Tuning a nanobody against a HicB-like antitoxin

The target is a bacterial protein containing a HicB-like antitoxin domain.

Target sequence: MPSSYSYSVILEPQEGGGFTVLVPALPEVVTEGDTEQEALANAEEAIRAVLAYRRDQGRAPPSDAHPEIRYVTVAA

Starting nanobody, numbered sequentially along the chain: EVQLVESGGGLVQPGRSLTLSCAASGFTSSPPYGGWYRQAPGKQRELVAAIFRSSKYEADSVKGRFTISRDNAKNSIYLQMNSLRPEDTALYYCAAYSSDRDSIYWGQGTQVTVSS

Every structure and outcome here comes from a computational prediction, and none from an experiment.

Design 1. Our model suggests that S54R has little effect on recognition of the target. The binder's S54, in CDR2, only grazes target E32, whereas the longer arginine forms salt bridges with target E32 and D34. A positive charge suits this acidic patch, but exposed salt bridges often gain little over the contacts with water they replace, which may be the case here. The starting nanobody remains the parent sequence.

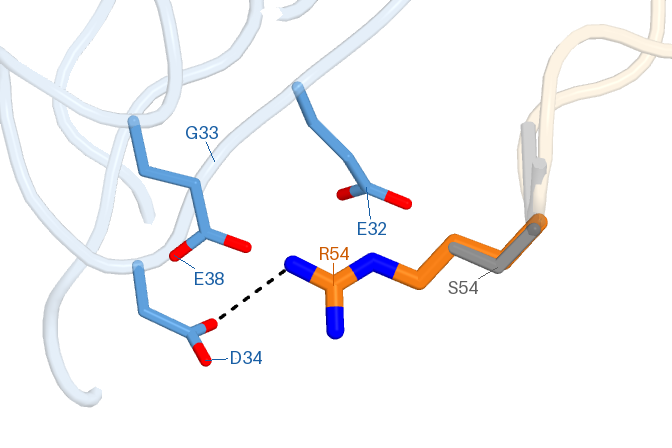
S54R near target E32, G33, D34 and E38, with the old side chain in gray, the new one in orange and target residues in blue. Throughout, dashed lines are the polar contacts of just the one model drawn; a bond that most other predictions lack is treated as absent in the text.

Design 2. For R53F/I104F, we compute far weaker binding to the target. In the parent sequence, R53 in CDR2 hydrogen bonds to target N42 and forms a salt bridge with target E45, while I104 in CDR3 rests against target A52, Y53 and D56. With both mutations, the model cannot place the binder reliably. The lost charge, the bulkier ring at position 104 or both could be responsible, and neither mutation is kept.

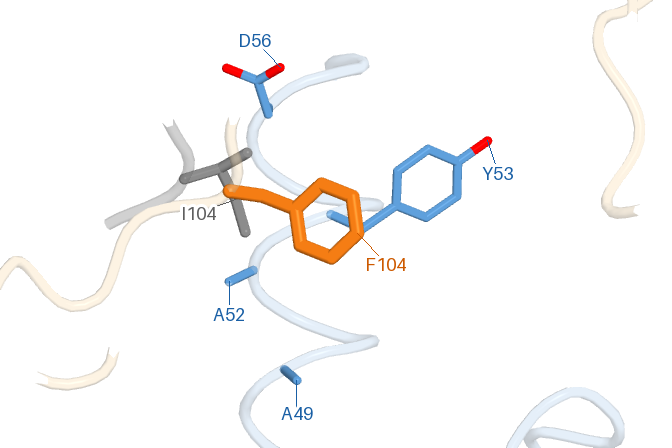
I104F with target A49, A52, Y53 and D56.

Design 3. Our calculations indicate that P32I/Y97T strongly disfavors complex formation. Before the change, P32 in CDR1 lies against target E45, and Y97 in CDR3 covers target R48, A49 and A52 while hydrogen bonding to R48. Afterward, no dependable binding mode emerges. Threonine is probably too short to cover that helical surface, and replacing proline may loosen CDR1, but this design cannot separate the two effects. Both mutations are dropped.

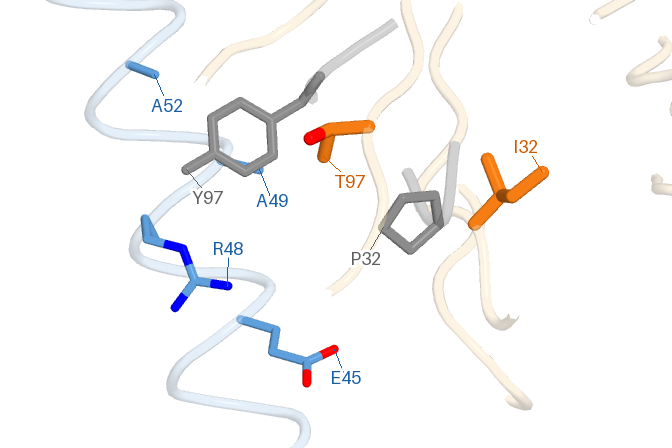
P32I/Y97T with target E45, R48, A49 and A52.

Design 4. Introducing Y33F/Y57G into the binder sharply decreases its predicted affinity. In the parent sequence, Y33 in CDR1 touches target A49, and Y57 in CDR2 leans on E28 in a target loop. The first mutation removes only a hydroxyl, while the second removes a whole side chain and makes the backbone more flexible. Y57G is the more drastic chemical change, but the complex is too uncertain to inspect, and neither mutation can be blamed alone. The parent sequence stands.

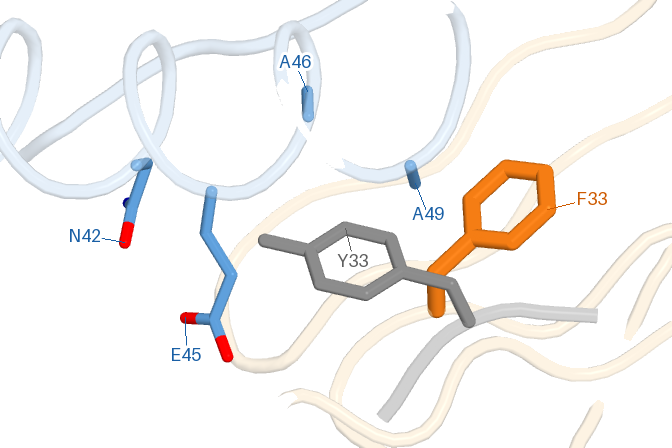
Y33F with target N42, E45, A46 and A49.

Design 5. The Y97Q change is predicted to hurt binding badly. This time the CDR3 tyrosine is replaced on its own, and that is enough to leave the model without a convincing complex. Glutamine can still make hydrogen bonds, but it lacks the broad ring that lies across target R48, A49 and A52. The ring's packing therefore seems important, a reading that also fits the threonine in design 3. The binder keeps Y97.

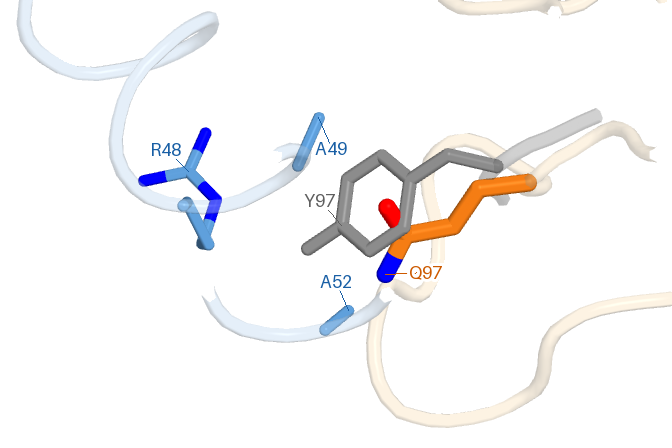
Y97Q with target R48, A49 and A52.

Design 6. With S54D introduced, the binder's modelled affinity holds about steady. Where serine only brushes target E32, aspartate puts a negative charge close to another negative charge, which would normally be unfavorable. Since neither arginine nor aspartate makes much difference, binder position 54 is probably exposed enough in this parent sequence for water to soften the effect of charge. The mutation is not carried forward.

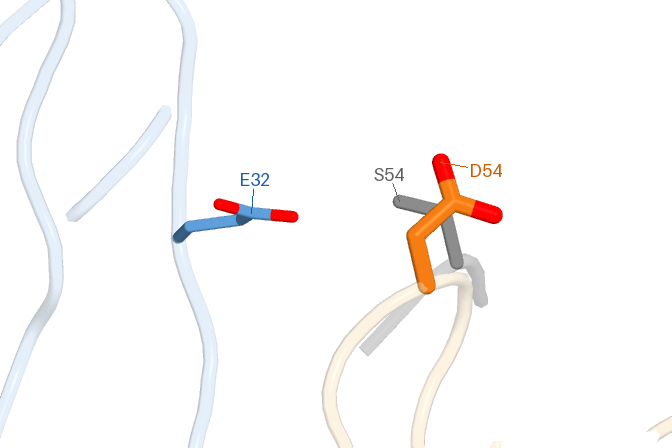
S54D beside target E32.

Design 7. Our model suggests that Y33V enhances recognition of the target. This CDR1 position sits against target A49 both before and after the mutation. Elsewhere, binder S55 gains a hydrogen bond to the backbone of target V30, while binder R53 loses its hydrogen bond to target N42 and binder W106 no longer packs against target D56. A compact, nonpolar valine may fit the small alanine more comfortably and let the loops resettle, though the contacts alone do not explain the gain. This design becomes the parent sequence.

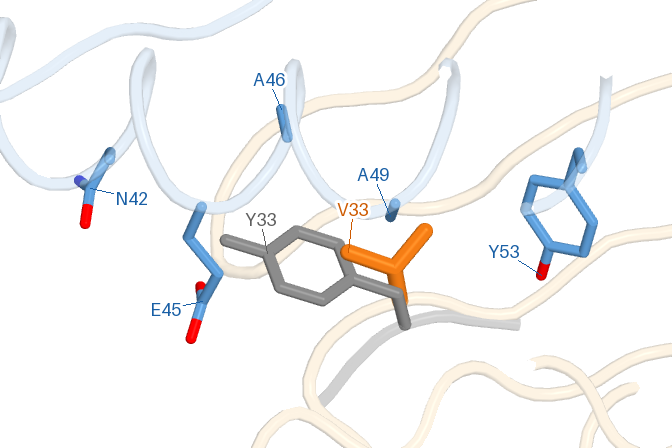
Y33V with target N42, E45, A46, A49 and Y53.

Design 8. For I104L, computed binding to the target is weaker. Leucine meets the same target residues as isoleucine: A52, Y53 and D56. The differences appear nearby in CDR3, where binder D102 loses a backbone hydrogen bond with target R55 and binder S99 gains a hydrogen bond to target E45. Isoleucine branches closer to the backbone than leucine does, and that shape may hold the loop in a better position. The binder keeps I104.

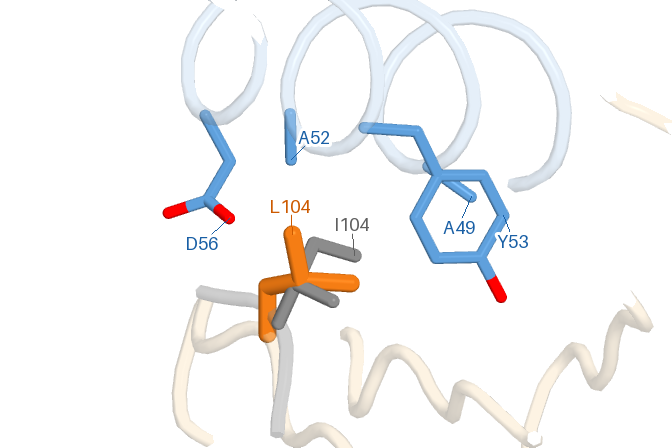
I104L with target A49, A52, Y53 and D56.

Design 9. Our calculations indicate that P32N/S54R favors complex formation. In CDR1, N32 keeps proline's contact with target E45 and adds a hydrogen bond, as an amide readily does with a carboxylate. In CDR2, R54 replaces serine's glancing contacts by lying along target E32 and forming salt bridges with E32 and D34. Binder F52 also picks up target E28 and V29, and binder R53 regains its hydrogen bond to target N42, although binder S55 loses its bond to target V30. S54R alone is neutral in design 1, but that design lacks Y33V, so the gain could come from P32N or from the combination. Both mutations join the parent sequence.

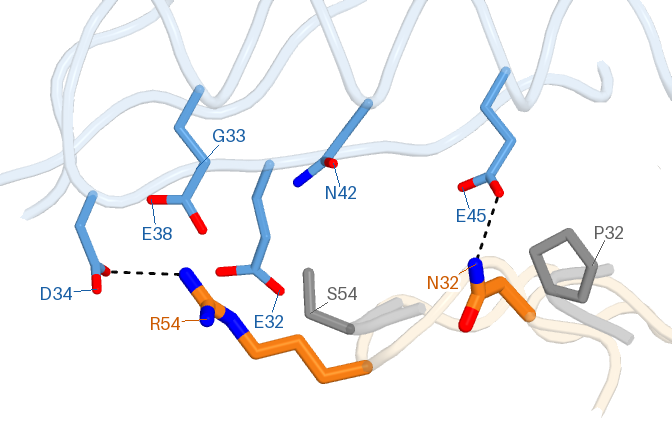
P32N/S54R with target E32, G33, D34, E38, N42 and E45.

Design 10. Introducing Y57M into the binder leaves its predicted affinity about the same. The CDR2 tyrosine touches target E28 and V30, and methionine retains only E28. Binder F52 gives up target E28, V30 and V50 in exchange for T31, while binder R54 gains contact with target G33 and a salt bridge with target E38. These shifts may roughly cancel, suggesting that another sizable side chain can stand in for the ring. The parent sequence keeps Y57.

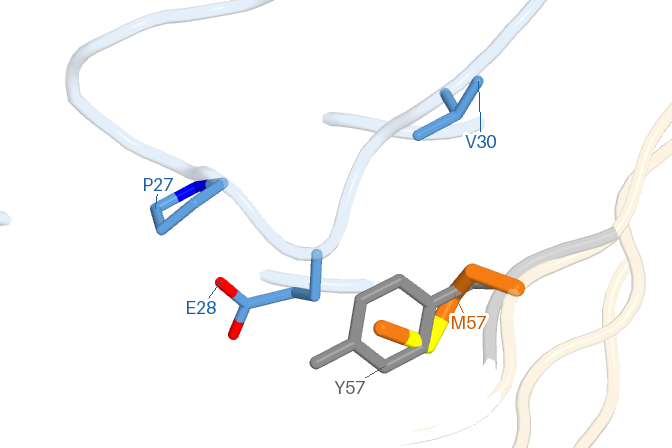
Y57M with target P27, E28 and V30.

Design 11. The I104E change is expected to hurt binding severely. In the current parent sequence, I104 in CDR3 sits on target A52 and Y53, and with glutamate there the model finds no trustworthy arrangement of the two proteins. Burying a charge against a methyl group and an aromatic ring is likely to be costly, and the nearby target D56 could add repulsion. The mutation is discarded.

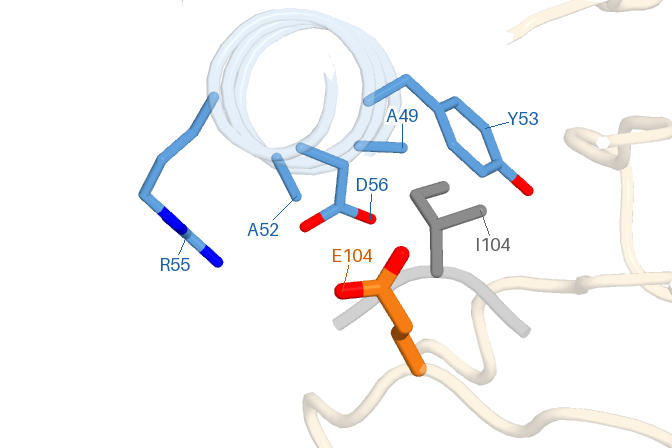
I104E with target A49, A52, Y53, R55 and D56.

Design 12. With S55G introduced, the binder's computed affinity rises. S55 in CDR2 contacts target V30 and T31 and hydrogen bonds to target E32, whereas glycine only skims V30 and E32. Next door, however, binder R54 now lies against target G33 and adds a salt bridge with target E38. The hydrogen bond from binder R53 to target N42 is lost, as is a salt bridge from binder D102 to target R48. Glycine's small size and flexibility may let CDR2 settle better along the target strand, outweighing those losses. S55G is carried forward.

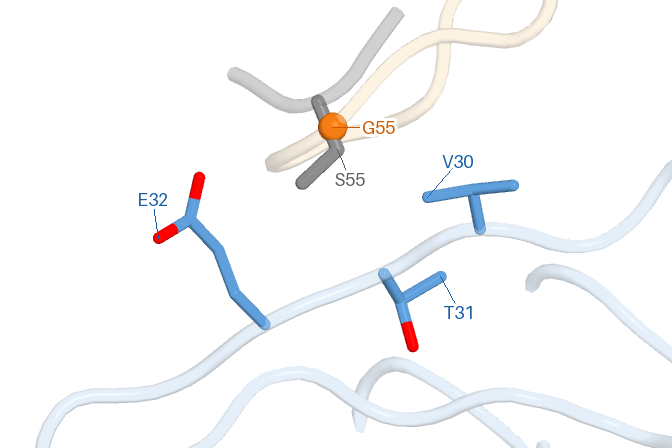
S55G with target V30, T31 and E32.

Design 13. Our model suggests that R53G greatly hinders recognition of the target. R53 in CDR2 lies against E45 on the target helix and forms a salt bridge with it, while glycine makes no lasting contact. The binder's framework R45 gains a backbone hydrogen bond with target Y53, and binder D102 recovers its salt bridge with target R48, but these do not compensate. The charge pair with target E45 appears to be an anchor, although a further glycine might also make CDR2 too loose. The binder keeps R53.

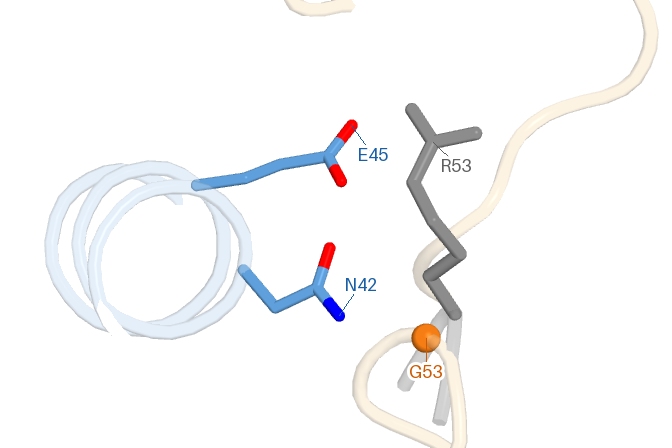
R53G with target N42 and E45.

Design 14. For F52L, we compute much weaker binding to the target. The ring of F52 in CDR2 spans a hydrophobic patch formed by V29 and V30 in a target loop and A46 and V50 in the target helix. Leucine reaches only target T31 and A46. Binder R54 also loses contact with target G33, and binder Y57 with target V30. Being nonpolar is apparently not enough, and the patch seems to need the size and flat shape of the ring. The parent sequence is unchanged.

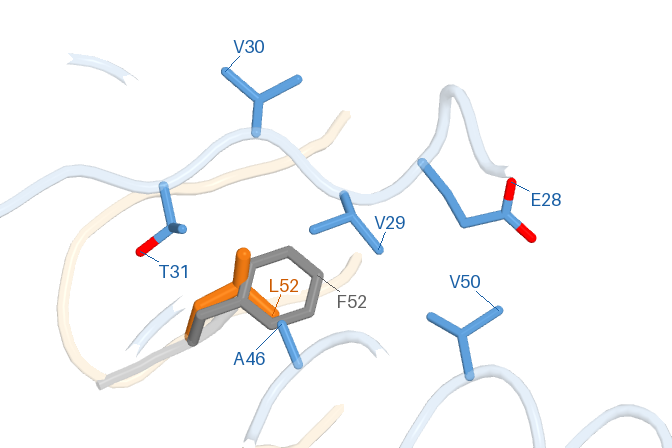
F52L with target E28, V29, V30, T31, A46 and V50.

Design 15. Our calculations indicate that G55F strongly disfavors complex formation. Unlike glycine, phenylalanine at this CDR2 position presses against target V30, T31 and E32. Binder R53 also regains target N42, and binder D102 pairs with target R48 again. However, binder F52 comes away from target V30, and binder R54 loses target G33 and its salt bridge with target E38. The large ring probably displaces its neighbors, which fits the preference for glycine over serine in design 12. The binder keeps G55.

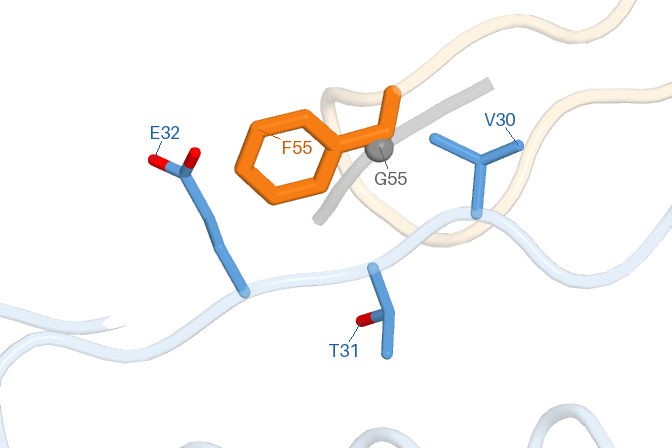
G55F with target V30, T31 and E32.

Design 16. Introducing K56H/S99T into the binder leaves its modelled affinity essentially unchanged. Position 56 in CDR2 hardly reaches target V30 as either lysine or histidine. In CDR3, S99 has a backbone hydrogen bond with target R48, whereas threonine makes only slight contact with target E45 and R48. Binder Y97 also loses its hydrogen bond to target R48, and binder R54 its contact with target G33. Unless the mutations offset each other, these contacts seem dispensable. Neither mutation is kept.

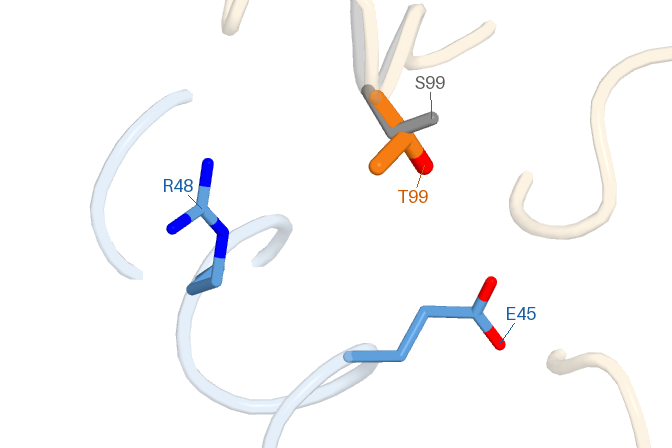
S99T with target E45 and R48.

The best sequence overall is design 12, which carries P32N/Y33V/S54R/S55G. It is predicted to bind far better than the starting nanobody, and its interface is modelled with confidence.

Final sequence: EVQLVESGGGLVQPGRSLTLSCAASGFTSSPNVGGWYRQAPGKQRELVAAIFRRGKYEADSVKGRFTISRDNAKNSIYLQMNSLRPEDTALYYCAAYSSDRDSIYWGQGTQVTVSS

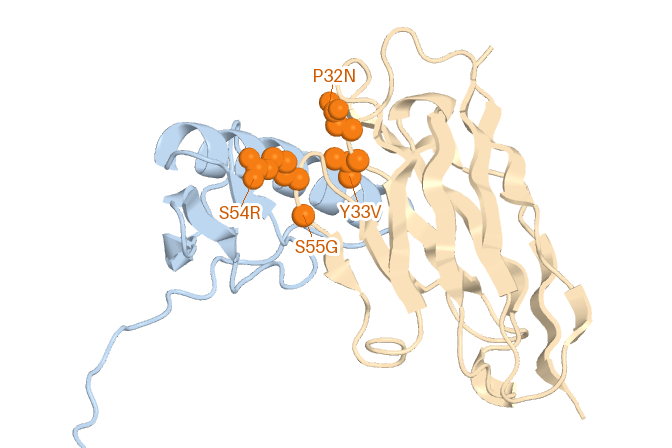
The whole final complex, with the target in pale blue, the binder in pale orange and the side chains that differ from the start as orange spheres.

Against this target, the predictions favor well-fitted hydrophobic side chains at a few key positions. The binder does best with an aromatic F52 over target V29, V30, A46 and V50, an aromatic Y97 across target R48, A49 and A52, and I104 against target A52 and Y53. A compact V33 is preferred to tyrosine opposite target A49. The binder's framework Y37 and W106 also rest on target Y53, and its D102 pairs with target R55, though these positions are untested.

Around that core, the predictions favor partners for the target's acidic residues. Binder R53 has the clearest support, pairing with target E45. Binder N32, which hydrogen bonds to target E45, and binder R54, which reaches target E32, D34 and E38, are favored as a pair, and glycine is the best residue tried at binder position 55. The changes to avoid in the binder are removing the rings at 52 or 97, stripping the arginine from 53, adding bulk at 55, and putting a negative charge or even a differently branched side chain at 104.